Scientist: The target is bacterial flavodoxin: MKILLIYSSKTGNTKKVAEGIYKILPEGSVLAPVEDNVNPEEFDLIIIGFWVDKGIADEKARKYMKNIKGKKIGLFGTLGAYPDSEHAKKSMRRTKEIVEYENEIVGEFLCQGKIDSKLTKNFEKLPPNHPHAMTEETRKRHEEASKHPNEDDIEKAQSVFKDLIYSL

The starting nanobody, numbered sequentially along its chain, is: EVQLVESGGGLVQAGGSLRLSCAASGFDVEFLGMGWYRQAPGKQRVVVASIGPSGRTKYPDSVKGRFTISRDNAKNTVYLQMNSLKPEDTAVYYCAKYVLRRNKASHWGQGTQVTVSS

Modelled complex:
Amino acid sequence: MKILLIYSSKTGNTKKVAEGIYKILPEGSVLAPVEDNVNPEEFDLIIIGFWVDKGIADEKARKYMKNIKGKKIGLFGTLGAYPDSEHAKKSMRRTKEIVEYENEIVGEFLCQGKIDSKLTKNFEKLPPNHPHAMTEETRKRHEEASKHPNEDDIEKAQSVFKDLIYSL
Amino acid sequence: EVQLVESGGGLVQAGGSLRLSCAASGFDVEFLGMGWYRQAPGKQRVVVASIGPSGRTKYPDSVKGRFTISRDNAKNTVYLQMNSLKPEDTAVYYCAKYVLRRNKASHWGQGTQVTVSS
């Protein structure tokens, strides 16, 4: 089974998880960023990493995903929101919809990732009634997200994809 | 909120052509499976065209070569070009968005009537 692990990462969160998953993949598996435009046709399983941007996989990940057909797909993502939140669940559901029409989704994983400090600083400047204005609740979420991805997140991701590969 | 609005239906003579349009909102047609279904009086809805995120299209034999599905991502619109129309193509035509399972629609438009006279 030929496996491609391909990822889109902005600030390194998704790359860190991708590198962790790669460690448990069979010898001969390929790790690449989406920018390398690796041809998916040569692979049987494509594991795709994204970060959540506006409630769905980031644009670079989406552009890569749309052209894959006839493959088994594993998905993993990073986001600032808690992974069990409604936002996280909706984001993964919307992302699945991109690939599920032409492919078979065989596994998924989400974890928090550190929110870009530049973005946090910009939100601090917004008026209090703005939809993105920082509140005590959002400050707590940004603080918690700053601890991720951590070793526990990576171990959970490894467990998901190890079990998935064994069952294929 | 997902919305699908069909237009372009009407009355046409056998052998004629029509182009149906489906304006979509609440999602990007570029990244999803989309389709056209029709429902003739007293019958179930059946698929007559589908297009995947990759742009790959599929048609049942009854319309293959006569119908063409396409999309304009900038306008977020899906089209059905229907040529060489036959009286048996008379139906209400529905635009659909797919989820999870291949050819399983999650959302439908209100439909547009196509009537082909002999």

Colleague: Every structure and binding outcome here comes from prediction, not measurement.

Scientist: Binder Ile51 in CDR2 grazes target Tyr101, and binder Leu100 in CDR3 grazes target Glu100. Does I51W with L100Y improve binding?

Colleague: No, predicted binding is far worse. The mutant has no reliable pose. Two larger rings may be hard to accommodate, but neither swap is isolated.

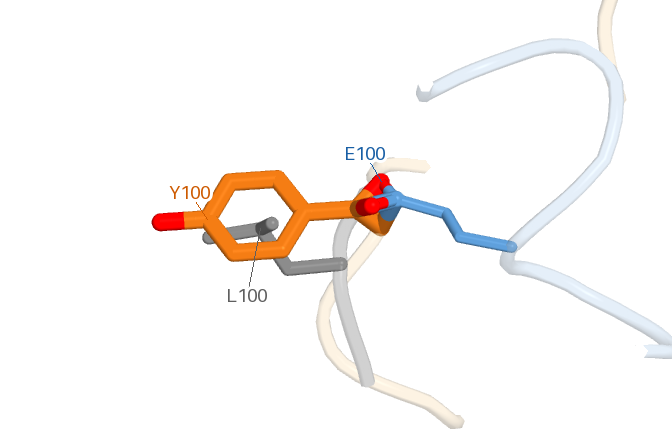
L100Y beside target Glu100, with the old side chain gray, the new one orange and the target blue. Only one of the repeated predictions is pictured each time, with dashes for its possible hydrogen bonds; only those that persist from model to model count as bonds in the text.

Scientist: Binder Glu30 in CDR1 forms salt bridges with target Lys63 and Lys66, while binder Gly52 skims target Tyr101 and Glu102. Does E30W with G52V reduce the hold?

Colleague: Yes, the modelled hold is greatly reduced, and no dependable complex emerges. Tryptophan cannot pair charges with the lysines, and valine may crowd a tight spot.

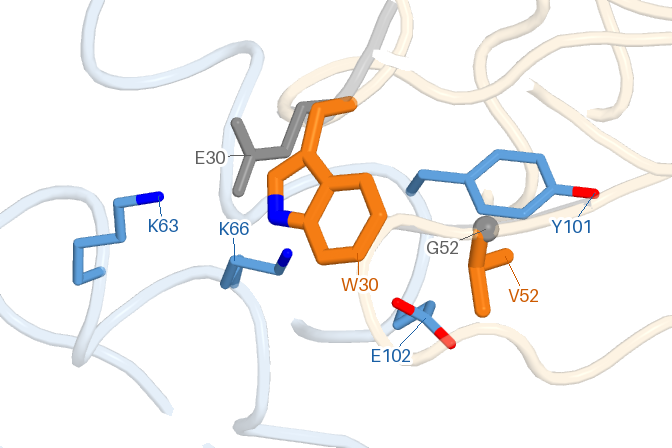
E30W and G52V laid onto the earlier pose, with target Lys63, Lys66, Tyr101 and Glu102.

Scientist: Binder Leu32 rests against target Glu97, and binder Leu100 only brushes target Glu100. What verdict would you give L32N with L100G?

Colleague: Favourable; predicted binding goes up sharply, making this the running best. Binder Asn32 hardly meets target Glu97, but binder Gly100 makes a backbone hydrogen bond to target Glu100, and binder Arg101 gains contact with target Asn103. Glycine's flexibility may let CDR3 settle closer, though either swap could contribute.

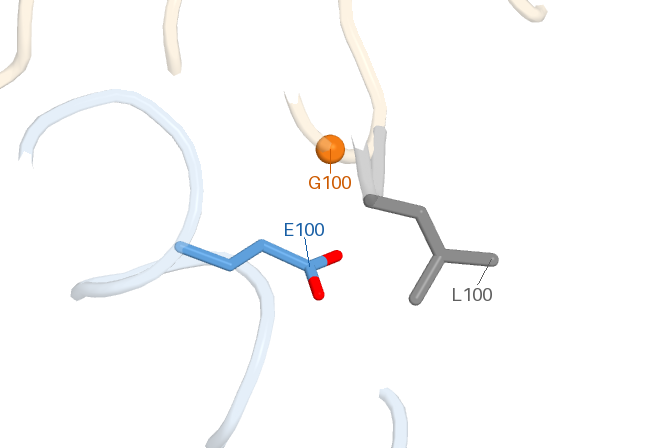
L100G beside target Glu100.

Scientist: Binder Ser54 hydrogen-bonds to target Lys66 and Glu102 and touches Lys69. Binder Arg101 lies against target Asn103 and Glu104. True or false: S54N with R101Y binds less tightly than the running best.

Colleague: True, it is predicted to bind much less tightly. Binder Tyr101 gains a backbone hydrogen bond with target Glu100, and binder Asp28 a salt bridge with target Arg94. However, binder Asn54 no longer uses its backbone to bond to target Lys66 and Glu102, and binder Glu30, Phe31 and Pro53 lose packing against the target's lysines. Those losses may outweigh the gains.

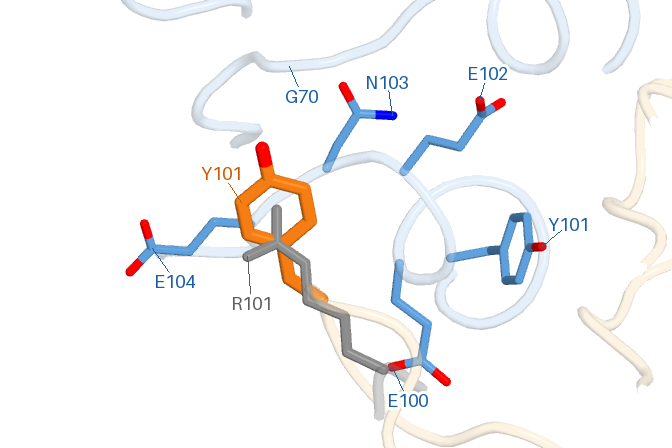
R101Y with target Glu100, Tyr101, Glu102, Asn103 and Glu104.

Scientist: Binder Pro53 nestles against target Lys66, Tyr101 and Glu102, and binder Val99 against target Glu97. How does P53V with V99L affect affinity?

Colleague: Computed affinity decreases steeply, and the binder's placement becomes uncertain. Proline's rigid ring may hold CDR2 in shape, although the leucine could also matter.

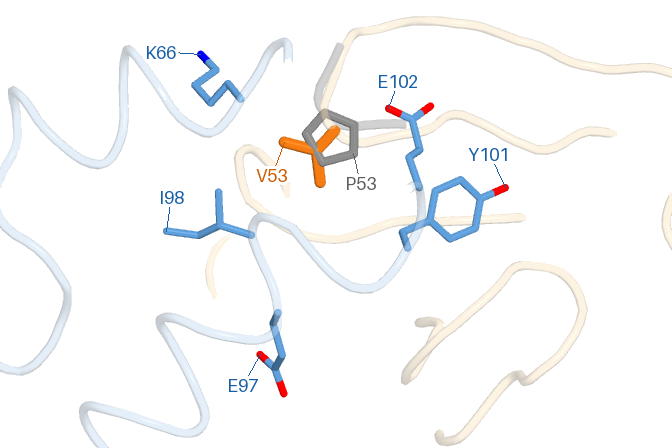
P53V with target Lys66, Glu97, Ile98, Tyr101 and Glu102.

Scientist: Binder Asn32 and Gly33 lightly touch target Glu97 and Tyr101, respectively. Should I prioritize N32R with G33Y?

Colleague: No, deprioritize it; expected binding falls a long way, with no trustworthy pose. Arginine could in principle pair with the glutamate, but two large side chains probably overfill this space.

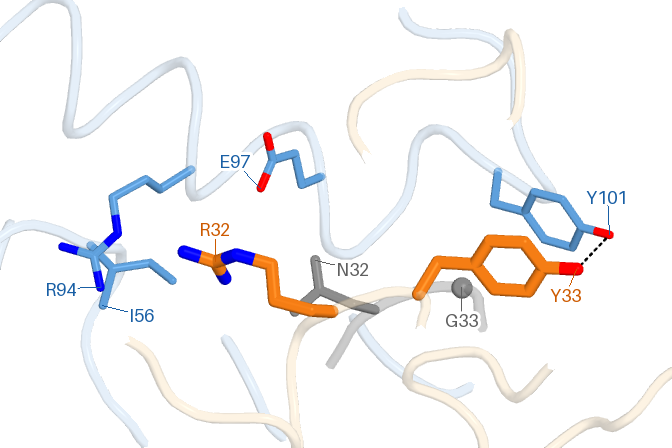
N32R and G33Y with target Ile56, Arg94, Glu97 and Tyr101.

Scientist: Binder Met34 has no consistent target contact, while binder Tyr98 leans on target Tyr101. Does M34I with Y98F improve binding?

Colleague: No, it is predicted to be roughly neutral, so neither swap is kept. Binder Ile34 stays uninvolved, Phe98 retains the ring contact, and Val99 loses its packing against target Glu97. The hydroxyl of binder Tyr98 looks dispensable.

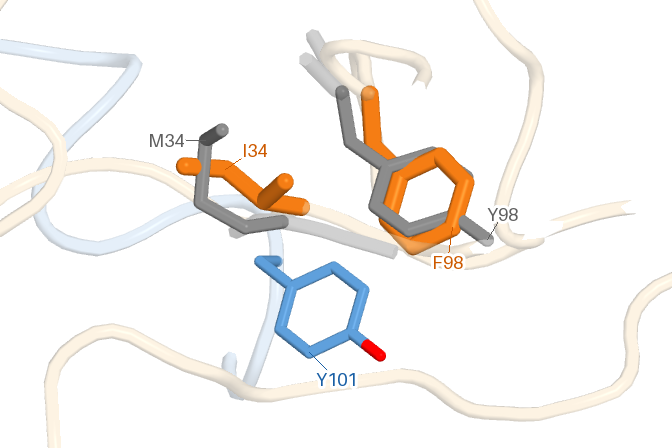
Y98F and M34I with target Tyr101.

Scientist: Binder Gly33 sits at the edge of target Tyr101, which binder Pro53 contacts along with target Lys66 and Glu102. Does G33Q with P53Y weaken the hold?

Colleague: Yes, the predicted hold is much weaker, and no convincing arrangement appears. Both swaps add bulk near the same target tyrosine, so crowding is plausible.

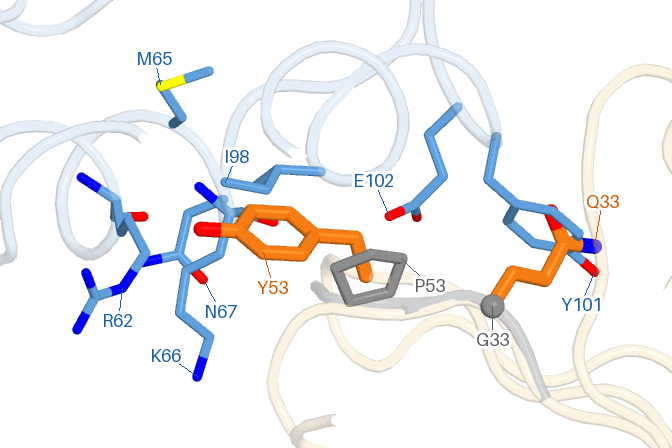
P53Y and G33Q laid onto the earlier pose, with target residues including Lys66, Tyr101 and Glu102.

Scientist: Binder Ser50 hydrogen-bonds to target Tyr101, and binder Val99 contacts target Glu97. What is your verdict on S50G with V99W?

Colleague: Neutral; modelled binding is flat, and the running best stands. Binder Gly50 loses the hydrogen bond, and Trp99 finds no lasting contact. Neither original interaction seems essential, and the tryptophan may be tolerated because it stays clear of the target.

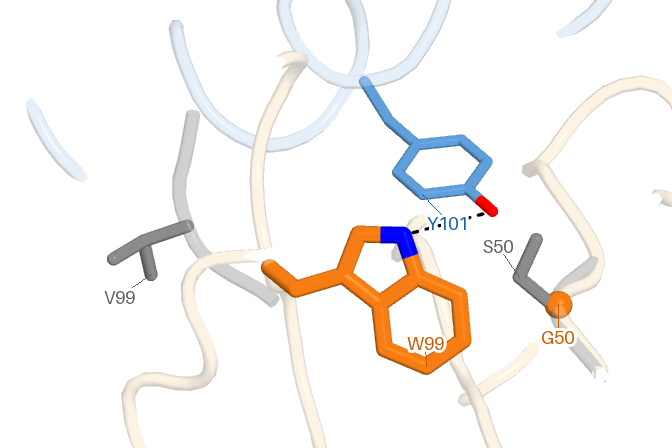
V99W and S50G near target Tyr101, with the old binder laid onto the new pose.

Scientist: Binder Tyr98 meets target Tyr101, and binder Arg101 meets target Asn103 and Glu104. True or false: Y98T with R101H binds less tightly than the running best.

Colleague: True, predicted binding is weaker. Both replacements only skim the target, and binder Pro53 loses its packing against target Glu102. The shorter side chains probably cannot reach far enough to cover this surface.

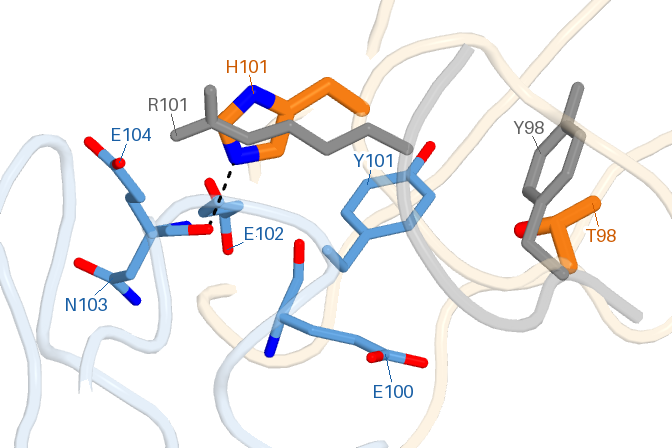
R101H and Y98T with target Glu100 through Glu104.

Scientist: Binder Phe31 lies among target Arg62, Lys63, Lys66 and Ile98, while binder Gly33 scarcely reaches target Tyr101. Evaluate F31Y with G33A for affinity.

Colleague: Predicted affinity increases, and this mutant becomes the running best. Binder Tyr31 keeps those contacts except target Lys63. Binder Ala33 now sits against target Tyr101, while binder Pro53 gives up that contact. A single methyl group may fill a small gap beside the ring, but the two swaps share the result.

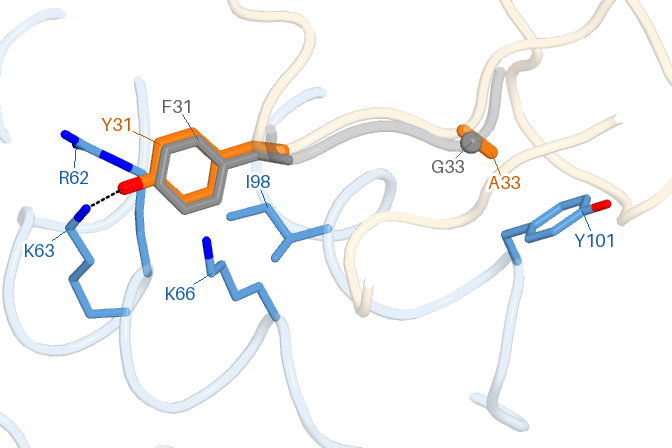
F31Y and G33A with target Arg62, Lys63, Lys66, Ile98 and Tyr101.

Scientist: Binder Ser54 still hydrogen-bonds to target Lys66 and Glu102, and binder Val99 now just brushes target Glu97 and Glu100. Should I prioritize S54Q with V99R?

Colleague: No; computed binding falls heavily, leaving no credible pose. Glutamine may be too long for serine's close hydrogen bonds, which would fit the earlier asparagine mutant, but the arginine is not ruled out.

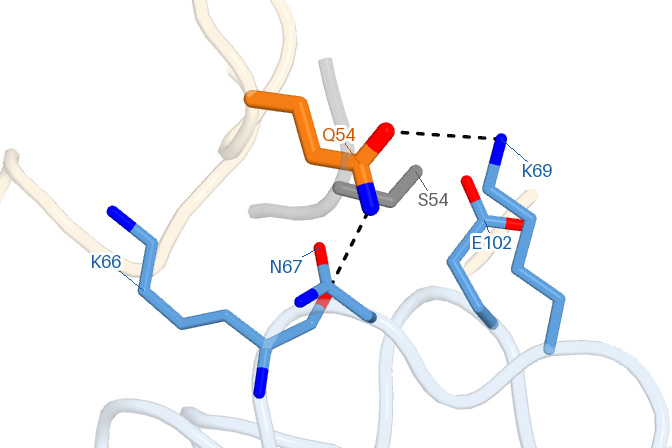
S54Q with target Lys66, Asn67, Lys69 and Glu102.

Scientist: Binder Pro53 rests on target Lys66, and binder Arg56 on target Lys69. Does P53L with R56F improve binding?

Colleague: No, it makes predicted binding far worse, and the pose is unresolved. Hydrophobic groups can lie along a lysine's carbon chain, but here that may not compensate for losing proline's backbone constraint.

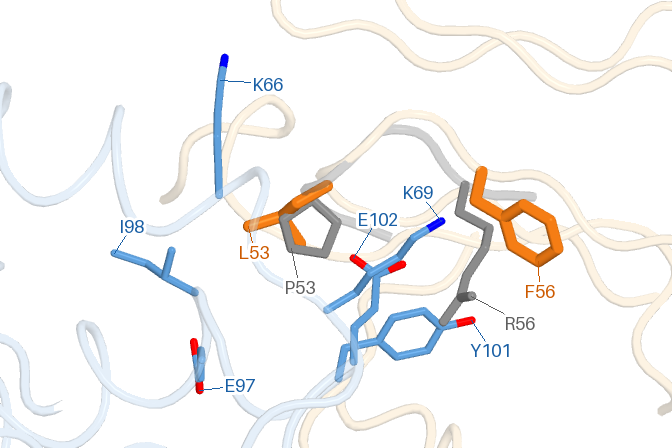
P53L and R56F with target residues including Lys66, Lys69 and Glu102.

Scientist: At those same two lysine contacts, does P53K with R56S loosen the binder's hold?

Colleague: Yes, the expected hold is greatly reduced, with no well-defined complex. A new positive charge near target Lys66 could be unfavourable, though losing proline is the simpler explanation across the mutants at this position.

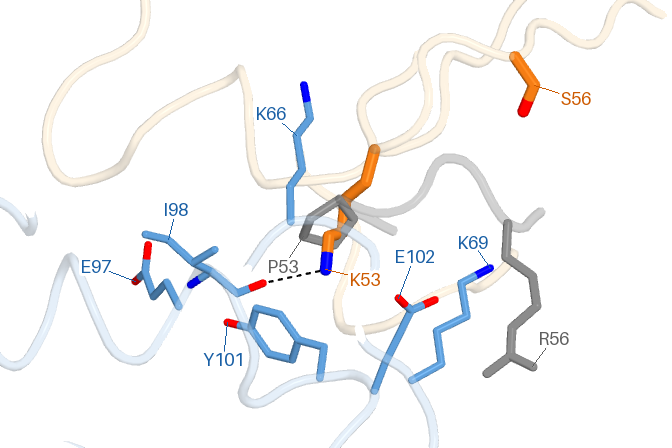
P53K and R56S with target residues including Lys66, Lys69 and Glu102.

Scientist: Binder Gly52 grazes target Tyr101 and Glu102, and binder Tyr98 presses against that same tyrosine. What verdict would you give G52R with Y98F?

Colleague: Unfavourable; predicted binding goes down sharply. Binder Arg52 packs against both residues, Phe98 keeps its contact, and Arg56 gains a salt bridge to target Glu102. But binder Ser50 loses its hydrogen bond, and Ser54 loses both its contact with target Lys69 and its backbone bond to target Glu102. Since Y98F is tolerated in an earlier mutant, the arginine probably displaces CDR2.

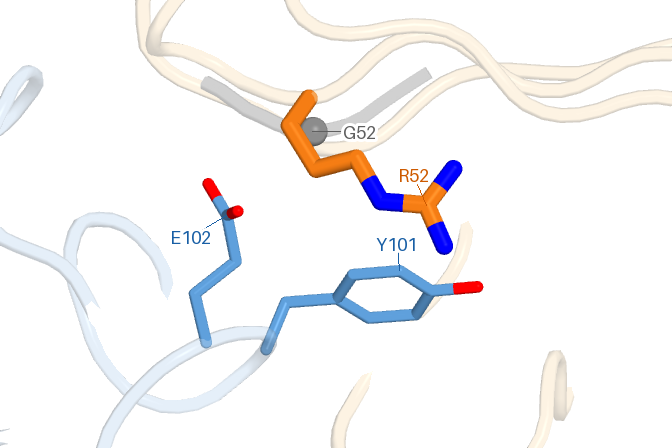
G52R with target Tyr101 and Glu102.

Scientist: Binder Asn32 lightly touches target Glu97, and binder Gly100 bonds through its backbone to target Glu100. True or false: N32D with G100E binds less tightly than the running best.

Colleague: True, modelled binding is far weaker, and the binder cannot be placed reliably. Each swap puts an acid near a target glutamate, so charge repulsion is a likely cause.

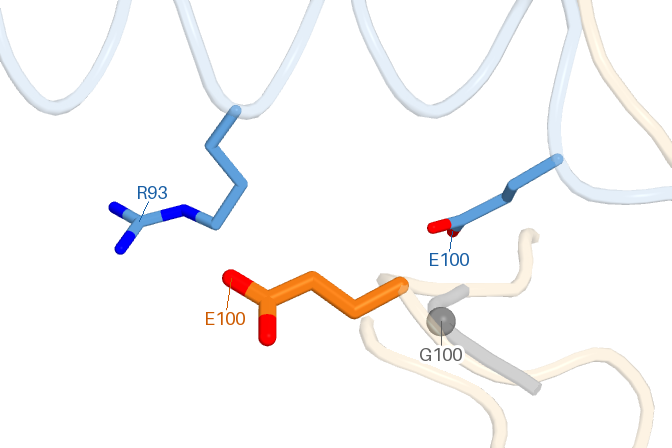
G100E with target Arg93 and Glu100.

Scientist: Binder Ala33 fits against target Tyr101, and binder Pro53 against target Lys66. What does A33V with P53Y do to affinity?

Colleague: Predicted affinity decreases greatly, without a settled pose. Valine may exceed the room available to alanine, but losing proline could explain the result by itself.

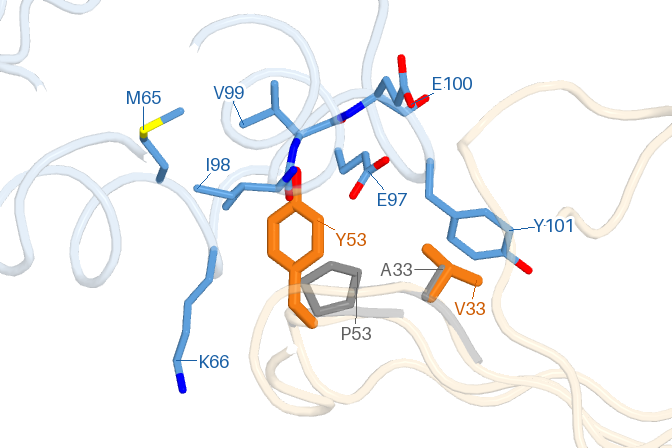
P53Y and A33V laid onto the earlier pose, with target residues including Lys66, Ile98 and Tyr101.

Scientist: Binder Tyr98 contacts target Tyr101, while binder Asn103 has no regular partner on the target. Should I prioritize Y98L with N103G?

Colleague: Yes, prioritize it; predicted binding rises, and both swaps are kept. Binder Leu98 still packs against target Tyr101, which binder Gly103 now just reaches. Leucine may fit the ring well, or glycine may relax CDR3, but the contacts alone do not explain the gain.

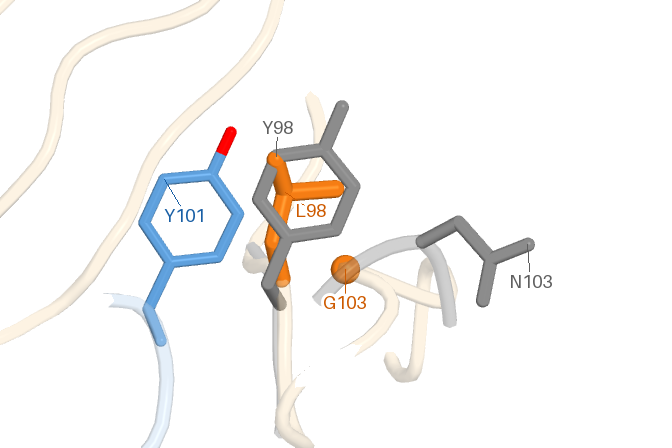
Y98L and N103G with target Tyr101.

Scientist: Which design is best overall?

Colleague: The one carrying F31Y, L32N, G33A, Y98L, L100G and N103G. It is predicted to bind far better than the start, with a confidently modelled interface: EVQLVESGGGLVQAGGSLRLSCAASGFDVEYNAMGWYRQAPGKQRVVVASIGPSGRTKYPDSVKGRFTISRDNAKNTVYLQMNSLKPEDTAVYYCAKLVGRRGKASHWGQGTQVTVSS

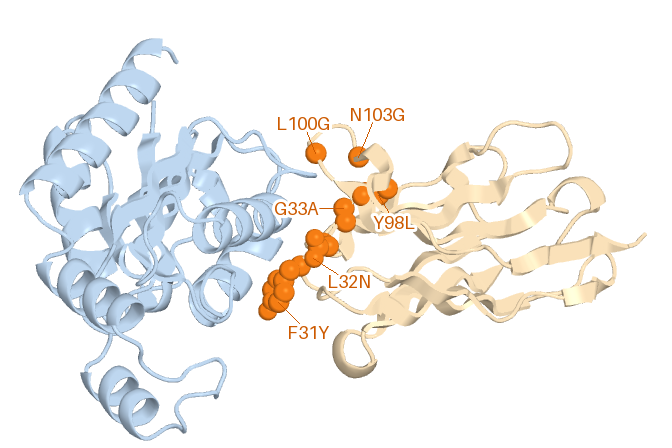
The final complex, with the target pale blue, the binder pale orange and side chains that differ from the start as orange spheres.

Scientist: What does this target want from a binder?

Colleague: Against the target's helices, the predictions favor matched charges and an aromatic ring. Binder Glu30 pairs with target Lys63 and Lys66, binder Lys97 with target Glu97, and binder Tyr31 lies against target Arg62, Lys66 and Ile98.

Around target Tyr101, they favor snug nonpolar packing: alanine at binder position 33, and leucine or an aromatic ring at 98. Binder Ser50 adds a hydrogen bond that appears optional.

In the binder's CDR2, they favor keeping Gly52, Pro53 and Ser54, a compact turn that hydrogen-bonds to target Lys66 and Glu102. In CDR3, they favor glycines at 100 and 103, the first bonding through its backbone to target Glu100, and a long, positive Arg101, which in the final design forms a salt bridge with target Glu104.

They disfavor replacing binder Pro53, enlarging positions 52 or 54, going beyond alanine at 33, and placing acids opposite target Glu97 and Glu100. Because the swaps all come in pairs, these single-position preferences remain inferences.